# Designing a minibinder against a RelE/ParE family toxin

The target is a type II toxin-antitoxin system RelE/ParE family toxin.

Target sequence: MTYQVRYEREAQKALKKMDKFQAKVILNWIEKKLVGTDDPRRYGKGLTANKSGYWRYRVGAYRIIADISEQEVTILILSIGHRSEVYK

Starting binder, the first parent: GPSGDELLLREAQRLLREVRRAAKSGEFMRRYRATLAAGGQSDDDDAADAAADDDDNDEAYLALIERIRRQ

Predicted structure:
């Protein structure tokens, strides 16, 4: 079972607005580690059980928030942002 | 013409194609690995993703998700 990756509107906006090299780094990481994976939880850390399916990945100083669905065999990228944006 | 959401999707897909092309470049890959290393992360970091960062702030991330989904 191999996962596909999809990007939610907020994640797409973030990629378009950020530094182009940094966006390429993040996308390269996703491409190498997530796209086509049979284990989407091999990297990163799960959030609390009250939000089942939510997962967090780290790429340099950036964090990726995803919703992992076994039913859709899909990693939905919800948010990509610099680690400092989490506390605002 | 296409909606704003369709335009954003097309831009992300275009950027992905550029990334696949760039990944064949030794220069890009050296910079990519250096960027990860500056954040304490390696290109092959199966064990390193278990390393401590600010991940004891799960509630902060859940609040961020809630805020994004409300907008």
């Amino acid at each position: 079972m191999t996962y596909q990756v999809r990007y939610e509107r907020e994640a797409q906006k973030a990629l378009k607005k950020m530094d182009k090299f940094q966006a390429k780094v993040i996308l390269n990481w996703i491409e190498k580690k997530l796209v086509g994976t049979d284990d989407p939880r091999r990297y990163g850390k799960g959030l609390t059980a009250n939000k089942s399916g939510y997962w967090r990945y780290r790429v340099g100083a950036y964090r990726i928030i995803a919703d992992i669905s076994e039913q859709e065999v899909t990693i939905l990228i919800l948010s990509i942002g610099h680690r400092s944006e989490v506390y605002k | 013409g296409p909606s704003g959401d369709e335009l954003l999707l097309r831009e992300a897909q275009r950027l992905l194609r550029e990334v696949r092309r760039a990944a064949k470049s030794g220069e890009f890959m050296r910079r990519y690995r250096a960027t990860l290393a500056a954040g304490g992360q390696s290109d092959d970091d199966d064990a390193a993703d278990a390393a401590a960062d600010d991940d004891d702030n799960d509630e902060a991330y859940l609040a961020l998700i809630e805020r994004i989904r409300r907008q």

Nothing here is measured: every structure and every effect on binding is a computed prediction.

## Helices 2 and 3 and the acidic loop

The first mutant of the binder is F28→N + D55→E. In the parent, F28 of helix 2 rests against target F21, K24 and N28, while D55 lies in a loop with no lasting contact. Computed binding goes down sharply, and the mutant cannot be placed on the target with confidence. Trading a large nonpolar ring for a small amide is the likelier cause, although the paired mutations cannot be separated.

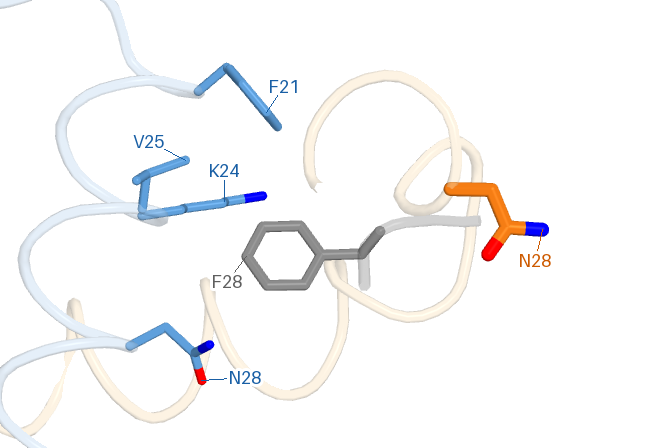
Binder F28→N, with the mutant overlaid on the parent's pose near target F21, K24, V25 and N28; in the close-ups the old side chain is gray, the new one orange and the target's residues blue. These views use one predicted model apiece and draw its polar contacts as dashes; the discussion ignores those that don't recur across predictions.

D49→F replaces a helix 3 carboxylate that hydrogen bonds to the backbone of target G44. The mutant scores level with the parent, and is not kept. The ring lies against target R58, and the backbone of binder G40 gains a hydrogen bond to that arginine. The new contacts may simply offset the lost one.

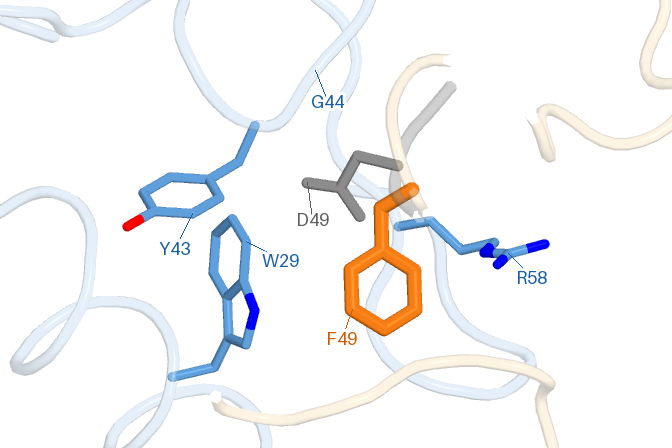
Binder D49→F with target W29, Y43, G44 and R58.

## The flanking helices and their neighbors

In N57→A + R67→I, the loop residue N57 starts out against target Y87, and R67 of helix 4 has no regular partner. The pair is disfavored by the calculation. A57 only grazes Y87, and I67 finds nothing to touch. The shorter side chain at 57 may be responsible, but so may the loss of a charged, helix-friendly residue at 67.

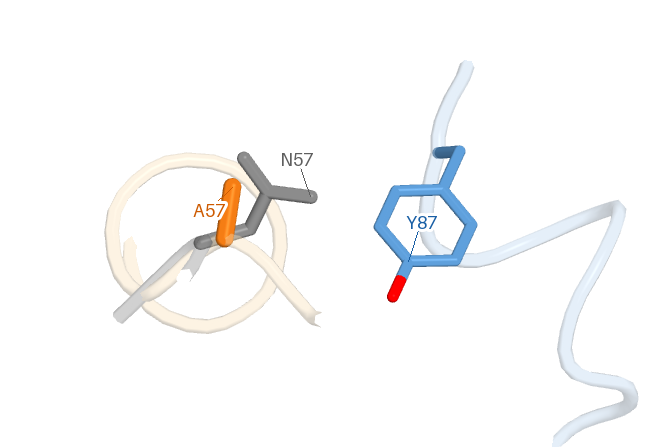
Binder N57→A with target Y87.

D5→S + L9→F alters helix 1, where D5 forms a salt bridge with target R9 and the backbone of L9 hydrogen bonds to target Q12. The mutations are predicted to be tolerated, without gain. S5 hardly reaches R9, while F9 keeps the backbone bond. Elsewhere, binder R69 pairs with target D67, and binder N57 leaves target Y87. The bridge to R9 appears dispensable, and the Y87 contact may be too, which further clouds the preceding result.

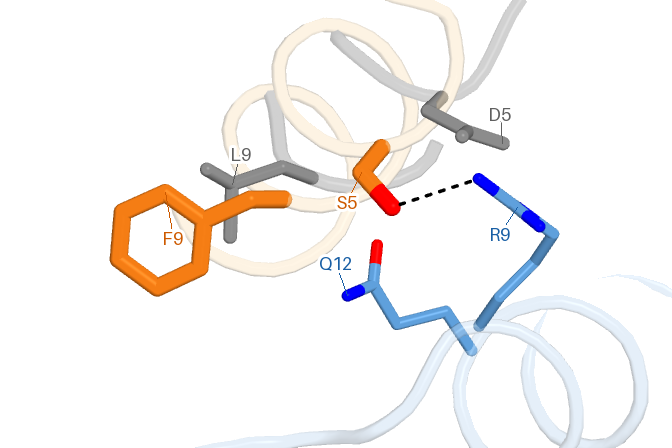
Binder D5→S + L9→F with target R9 and Q12.

A60→G removes a helix 4 methyl group that just brushes target V86. Computed binding holds steady. Glycine makes the same faint contact, so the methyl probably contributes little.

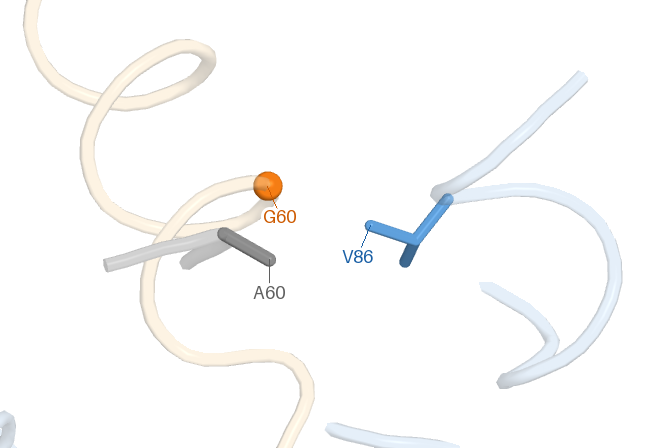
Binder A60→G with target V86.

Back in helix 3, D49→E lengthens the side chain that bonds to the backbone of target G44. The calculation has no preference between the two. Glutamate makes the same hydrogen bond, suggesting that there is room for an extra methylene.

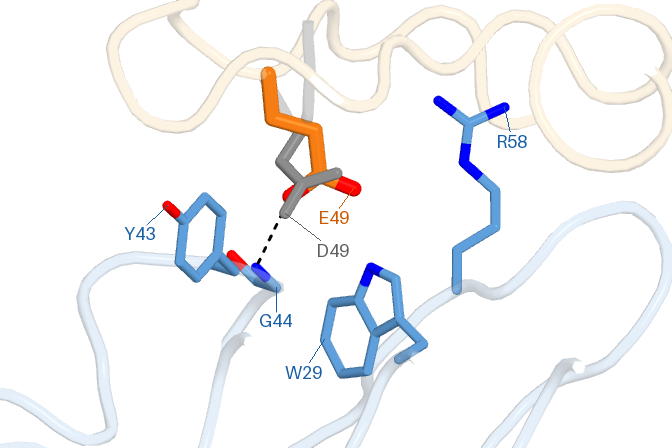
Binder D49→E with target W29, Y43, G44 and R58.

R31→K + I65→T changes two packing residues: R31 of helix 2 lies on target F21, and I65 of helix 4 meets the target's Y54, I65 and L78. The mutant scores about the same as the parent. K31 stays on F21, as suits another long, partly aliphatic side chain. T65 keeps target Y54 and exchanges its other partners for L47. Binder D58 leaves L47 and forms a salt bridge with target K45, and binder R69 loses its hydrogen bond to Y54. Helix 4 seems able to rearrange its contacts around a smaller residue.

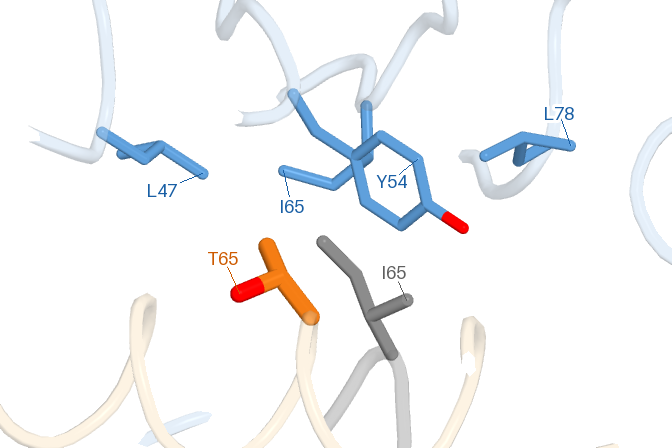
Binder I65→T with target L47, Y54, I65 and L78.

V19→G strips a side chain from helix 1 that nestles among target K24, L27 and N28. This is predicted to diminish binding. Glycine is left with only glancing contact to K24 and N28, and binder L15 also comes away from target L27. A few contacts appear elsewhere, including binder F28 with target V25, but do not compensate. Glycine probably leaves a gap in the packing, and it may loosen the helix as well.

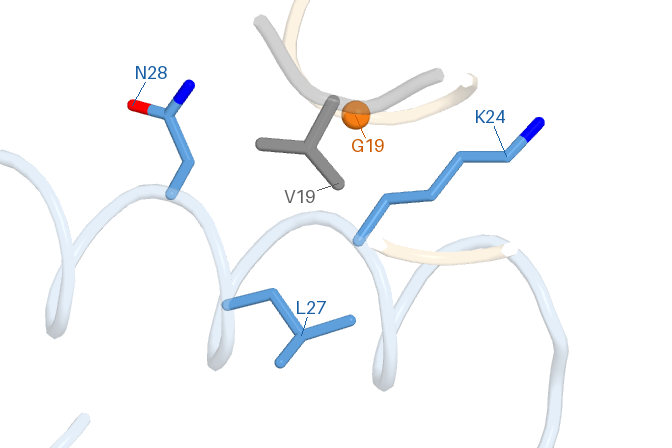
Binder V19→G with target K24, L27 and N28.

L9→M + E18→D also lies in helix 1, where the L9 backbone bonds to target Q12 and E18 skims target K24. Computed binding is essentially unchanged. M9 retains only slight contact with Q12, D18 has no stable partner, and binder R69 again pairs with target D67. Neither original contact seems to bear much load.

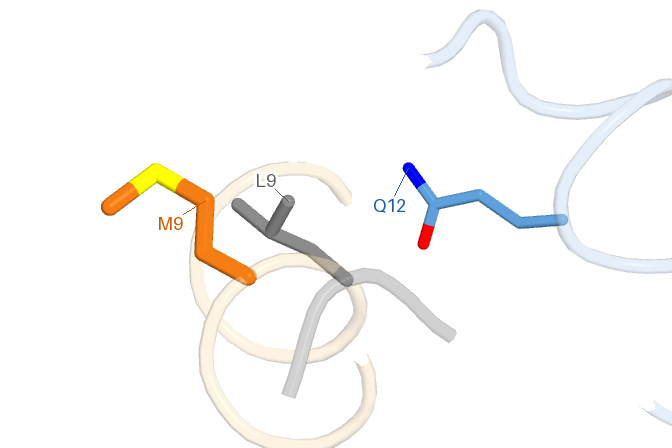
Binder L9→M with target Q12.

E66→T changes a helix 4 residue that makes no consistent contact with the target. The mutation is predicted to be tolerated. T66 is equally unengaged, though its neighbors shift: binder D58 hydrogen bonds to target T48, binder L62 meets target A49, and binder R69 switches from target Y54 to D67. These exchanges apparently balance out, and the starting binder remains the parent.

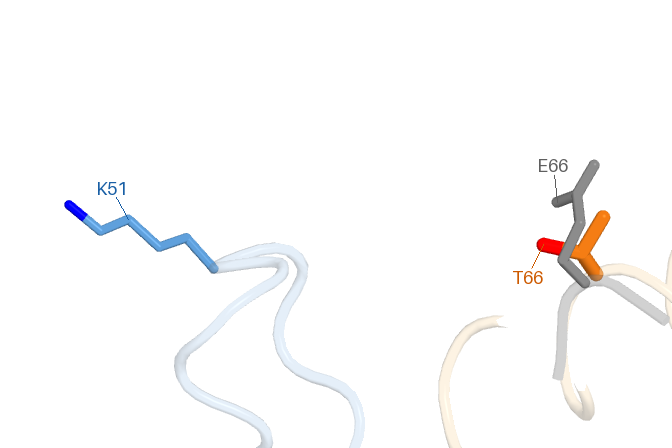
Binder E66→T with target K51.

## The connecting loops and nearby helical positions

Q41→H falls in the loop after helix 2. The glutamine hydrogen bonds to the backbone of target R58 and G60 and lies along R58 and V59. The mutant scores below the parent. Histidine makes only marginal contact with R58 and G60, and the backbone hydrogen bonds from binder G39 to target R58 and from binder D43 to target K33 disappear. A flexible amide can both donate and accept hydrogen bonds at the edge of a strand. The stiffer ring probably cannot match that geometry, and the surrounding loop loses its hold.

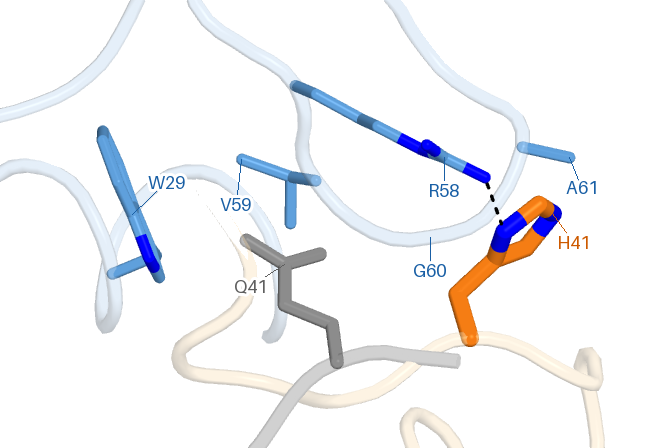
Binder Q41→H with target W29, R58, V59, G60 and A61.

D46→L puts a nonpolar residue in helix 3, in place of an aspartate with no persistent contact. Computed binding goes neither up nor down. Leucine also fails to engage the target, so added hydrophobicity alone seems to offer nothing here.

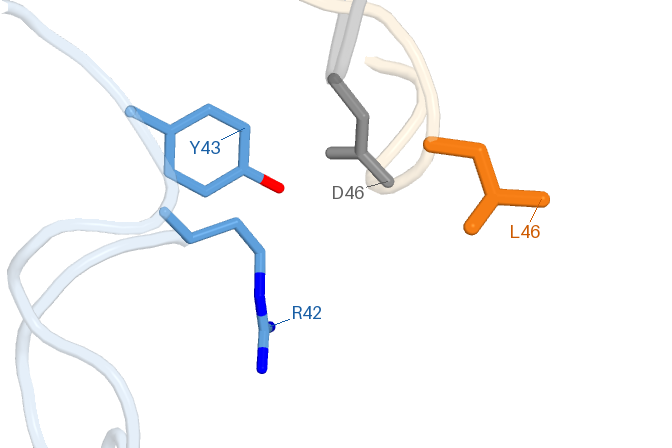
Binder D46→L with target R42 and Y43.

L8→Y enlarges a helix 1 residue that sits against target R9, Q12 and K13. The mutant scores on a par with the parent. Tyrosine keeps Q12 and reaches K16 in place of R9 and K13. This patch of long, flexible side chains can probably accommodate either shape.

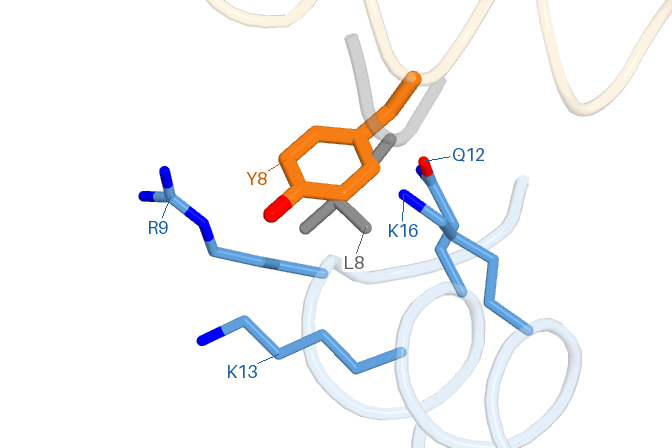
Binder L8→Y with target R9, Q12, K13 and K16.

D55→N neutralizes a loop residue that has no steady partner. The calculation is indifferent to it. N55 brushes target K45, and the backbone of binder D54 gains a hydrogen bond to target R56. This tolerance supports, without proving, the view that F28→N did the damage in the first mutant.

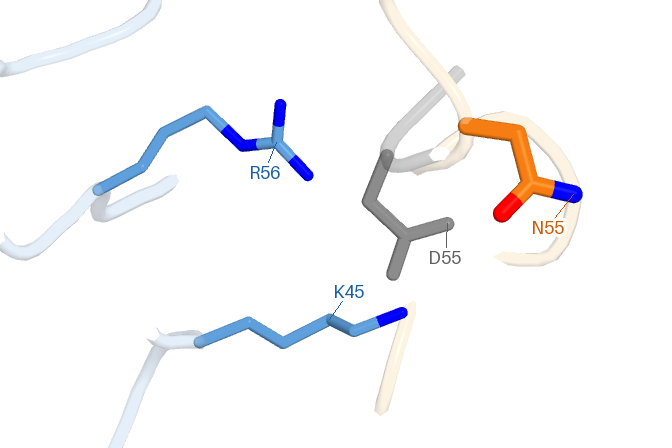
Binder D55→N with target K45 and R56.

A48→V adds bulk at a helix 3 position that does not engage the target. It is predicted to be neutral. Valine remains out of reach, which probably explains the result, and the only new contact is a distant one between binder L62 and target N50.

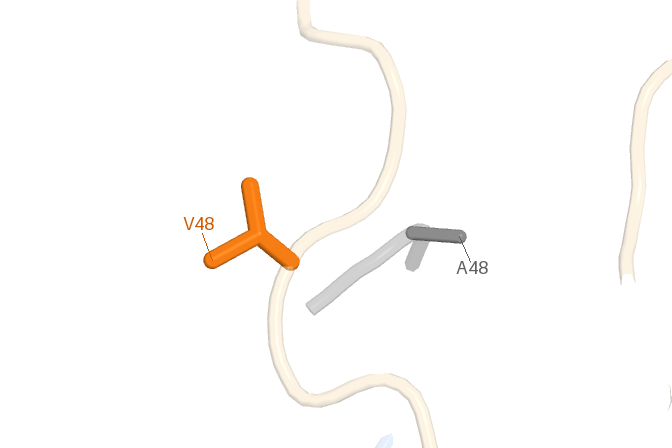
Binder A48→V, with no target residue close enough to be drawn.

## The surface around target Y43 and R58

D46→P + D54→P replaces two aspartates. D46 has no regular contact, whereas the loop residue D54 forms a salt bridge with target R63. The pair is predicted to boost binding, and this mutant becomes the parent. P46 settles against target R42 and Y43, and P54 has no lasting partner. The backbones of binder A48 and D49 now hydrogen bond to target R58 and R56, respectively, and binder D55 reaches target R83. In exchange, binder G39, N57 and Y61 lose contact with target R58, Y87 and V86, respectively.

Proline restricts the backbone, so the pair may hold this aspartate-rich segment in a shape that fits the target. That would agree with leucine achieving nothing at 46, but neither proline is tested alone and the credit belongs to both together.

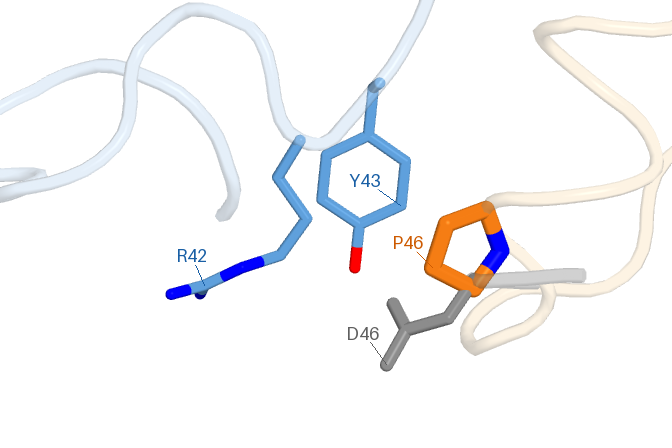
Binder D46→P with target R42 and Y43.

F28→Y + D49→K is made on this new parent, in which F28 still contacts target F21, K24 and N28, while D49 lies on target Y43 and bonds through its backbone to target R56. The combination is predicted to be severely damaging. Y28 keeps F21 and hydrogen bonds to the backbone of K24, but no longer packs against K24 or N28. K49 has no stable contact. Binder Q41 and A48 lose contacts with target R58, and P46 with target R42. Gains in helix 1, including a salt bridge from binder E18 to target K24, fall well short.

A lysine near target R56 and R58 is plausibly repelled, which would fit the tolerance of acidic and neutral residues at 49. However, both mutants that replace F28 fare very poorly, so the added hydroxyl may share the blame.

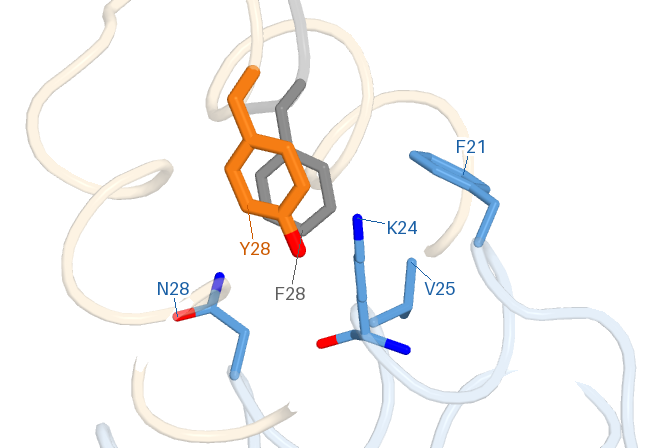
Binder F28→Y with target F21, K24, V25 and N28.

D49→F is now made on the proline-containing parent, replacing the aspartate that contacts target Y43 and R56. Computed binding goes up, and the mutation is carried forward with the prolines. F49 packs against target W29 and Y43, and its backbone hydrogen bonds to that of target R58. Binder A50 joins in, lying against target G44 and bonding through its backbone to R56 and to the backbone of Y43. Among the contacts lost, binder L36 leaves W29 and binder Q41 stops packing on R58.

The same mutation made no difference in the starting binder, where the ring met only R58. The prolines probably reposition the segment so that it can reach the aromatic pair. A neutral mutation can therefore be worth retesting once its surroundings change.

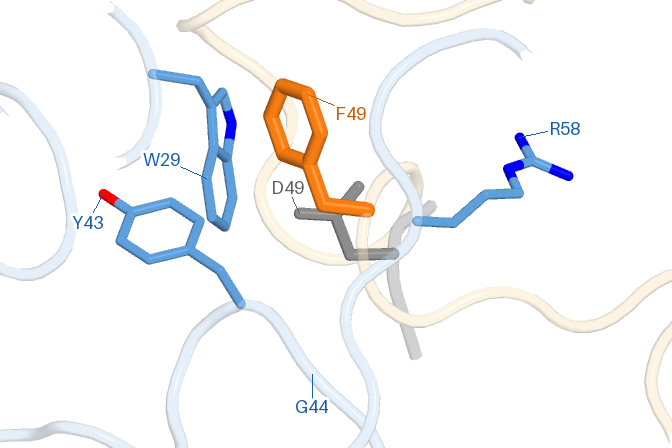
Binder D49→F in the proline-containing parent, with target W29, Y43, G44 and R58.

A51→E adds a charge to a loop residue whose backbone hydrogen bonds to target R56. The mutant scores no differently from the parent and is not kept. E51 retains that bond and adds a backbone hydrogen bond and a salt bridge to target R58. However, binder D53 loses its own bridge to R58, and binder A50 its backbone bond to target Y43. One acid seems merely to displace another.

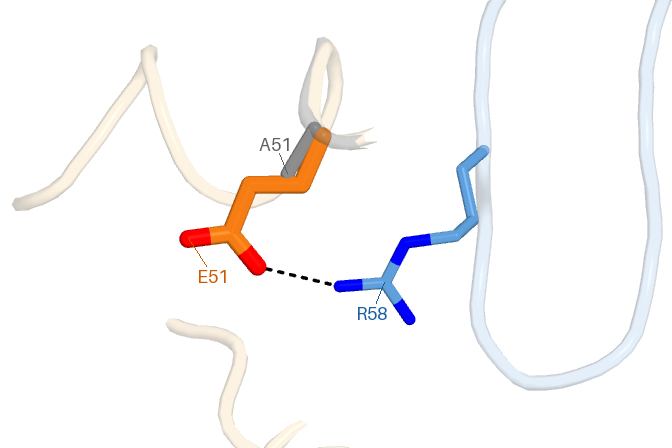
Binder A51→E with target R58.

## The resulting design

The best design combines D46→P + D49→F + D54→P. It scores far above the starting binder, and its interface is predicted with confidence.

Final binder: GPSGDELLLREAQRLLREVRRAAKSGEFMRRYRATLAAGGQSDDDPAAFAAADPDDNDEAYLALIERIRRQ

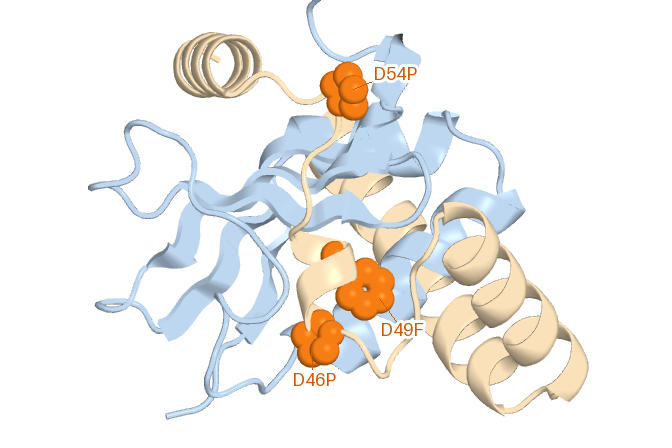
The whole final complex, with the target pale blue, the binder pale orange and the side chains that differ from the start shown as orange spheres.

## What this target wants from a binder

The predictions favor nonpolar packing against the target helix that carries F21, K24, L27 and N28. Binder V19 and F28 supply it, supported by L15, L16 and Y32. Position 19 needs a side chain, and phenylalanine is the safest choice at 28, although its replacements are only tested in pairs.

Along the target strand from R56 to G60, the calculation favors backbone hydrogen bonds and a constrained binder chain. That means glutamine at binder position 41, the proline pair at 46 and 54 and, with those in place, phenylalanine at 49 against target W29 and Y43. Binder D53, D55, D56 and D58 complement the target's R58, R63, R83 and K45, though another acid at 51 adds nothing. In helix 4, binder Y61, L62 and I65 cover the patch around target L47, Y54 and L78; of these only 65 is varied, and it tolerates threonine.

The changes to avoid are glycine at 19, histidine at 41 and, with less certainty, polar replacements at 28, a positive charge at 49 and the pairing N57→A + R67→I. Peripheral binder positions such as 5, 8, 9, 60 and 66 accept the substitutions tried, but with no predicted gain in binding.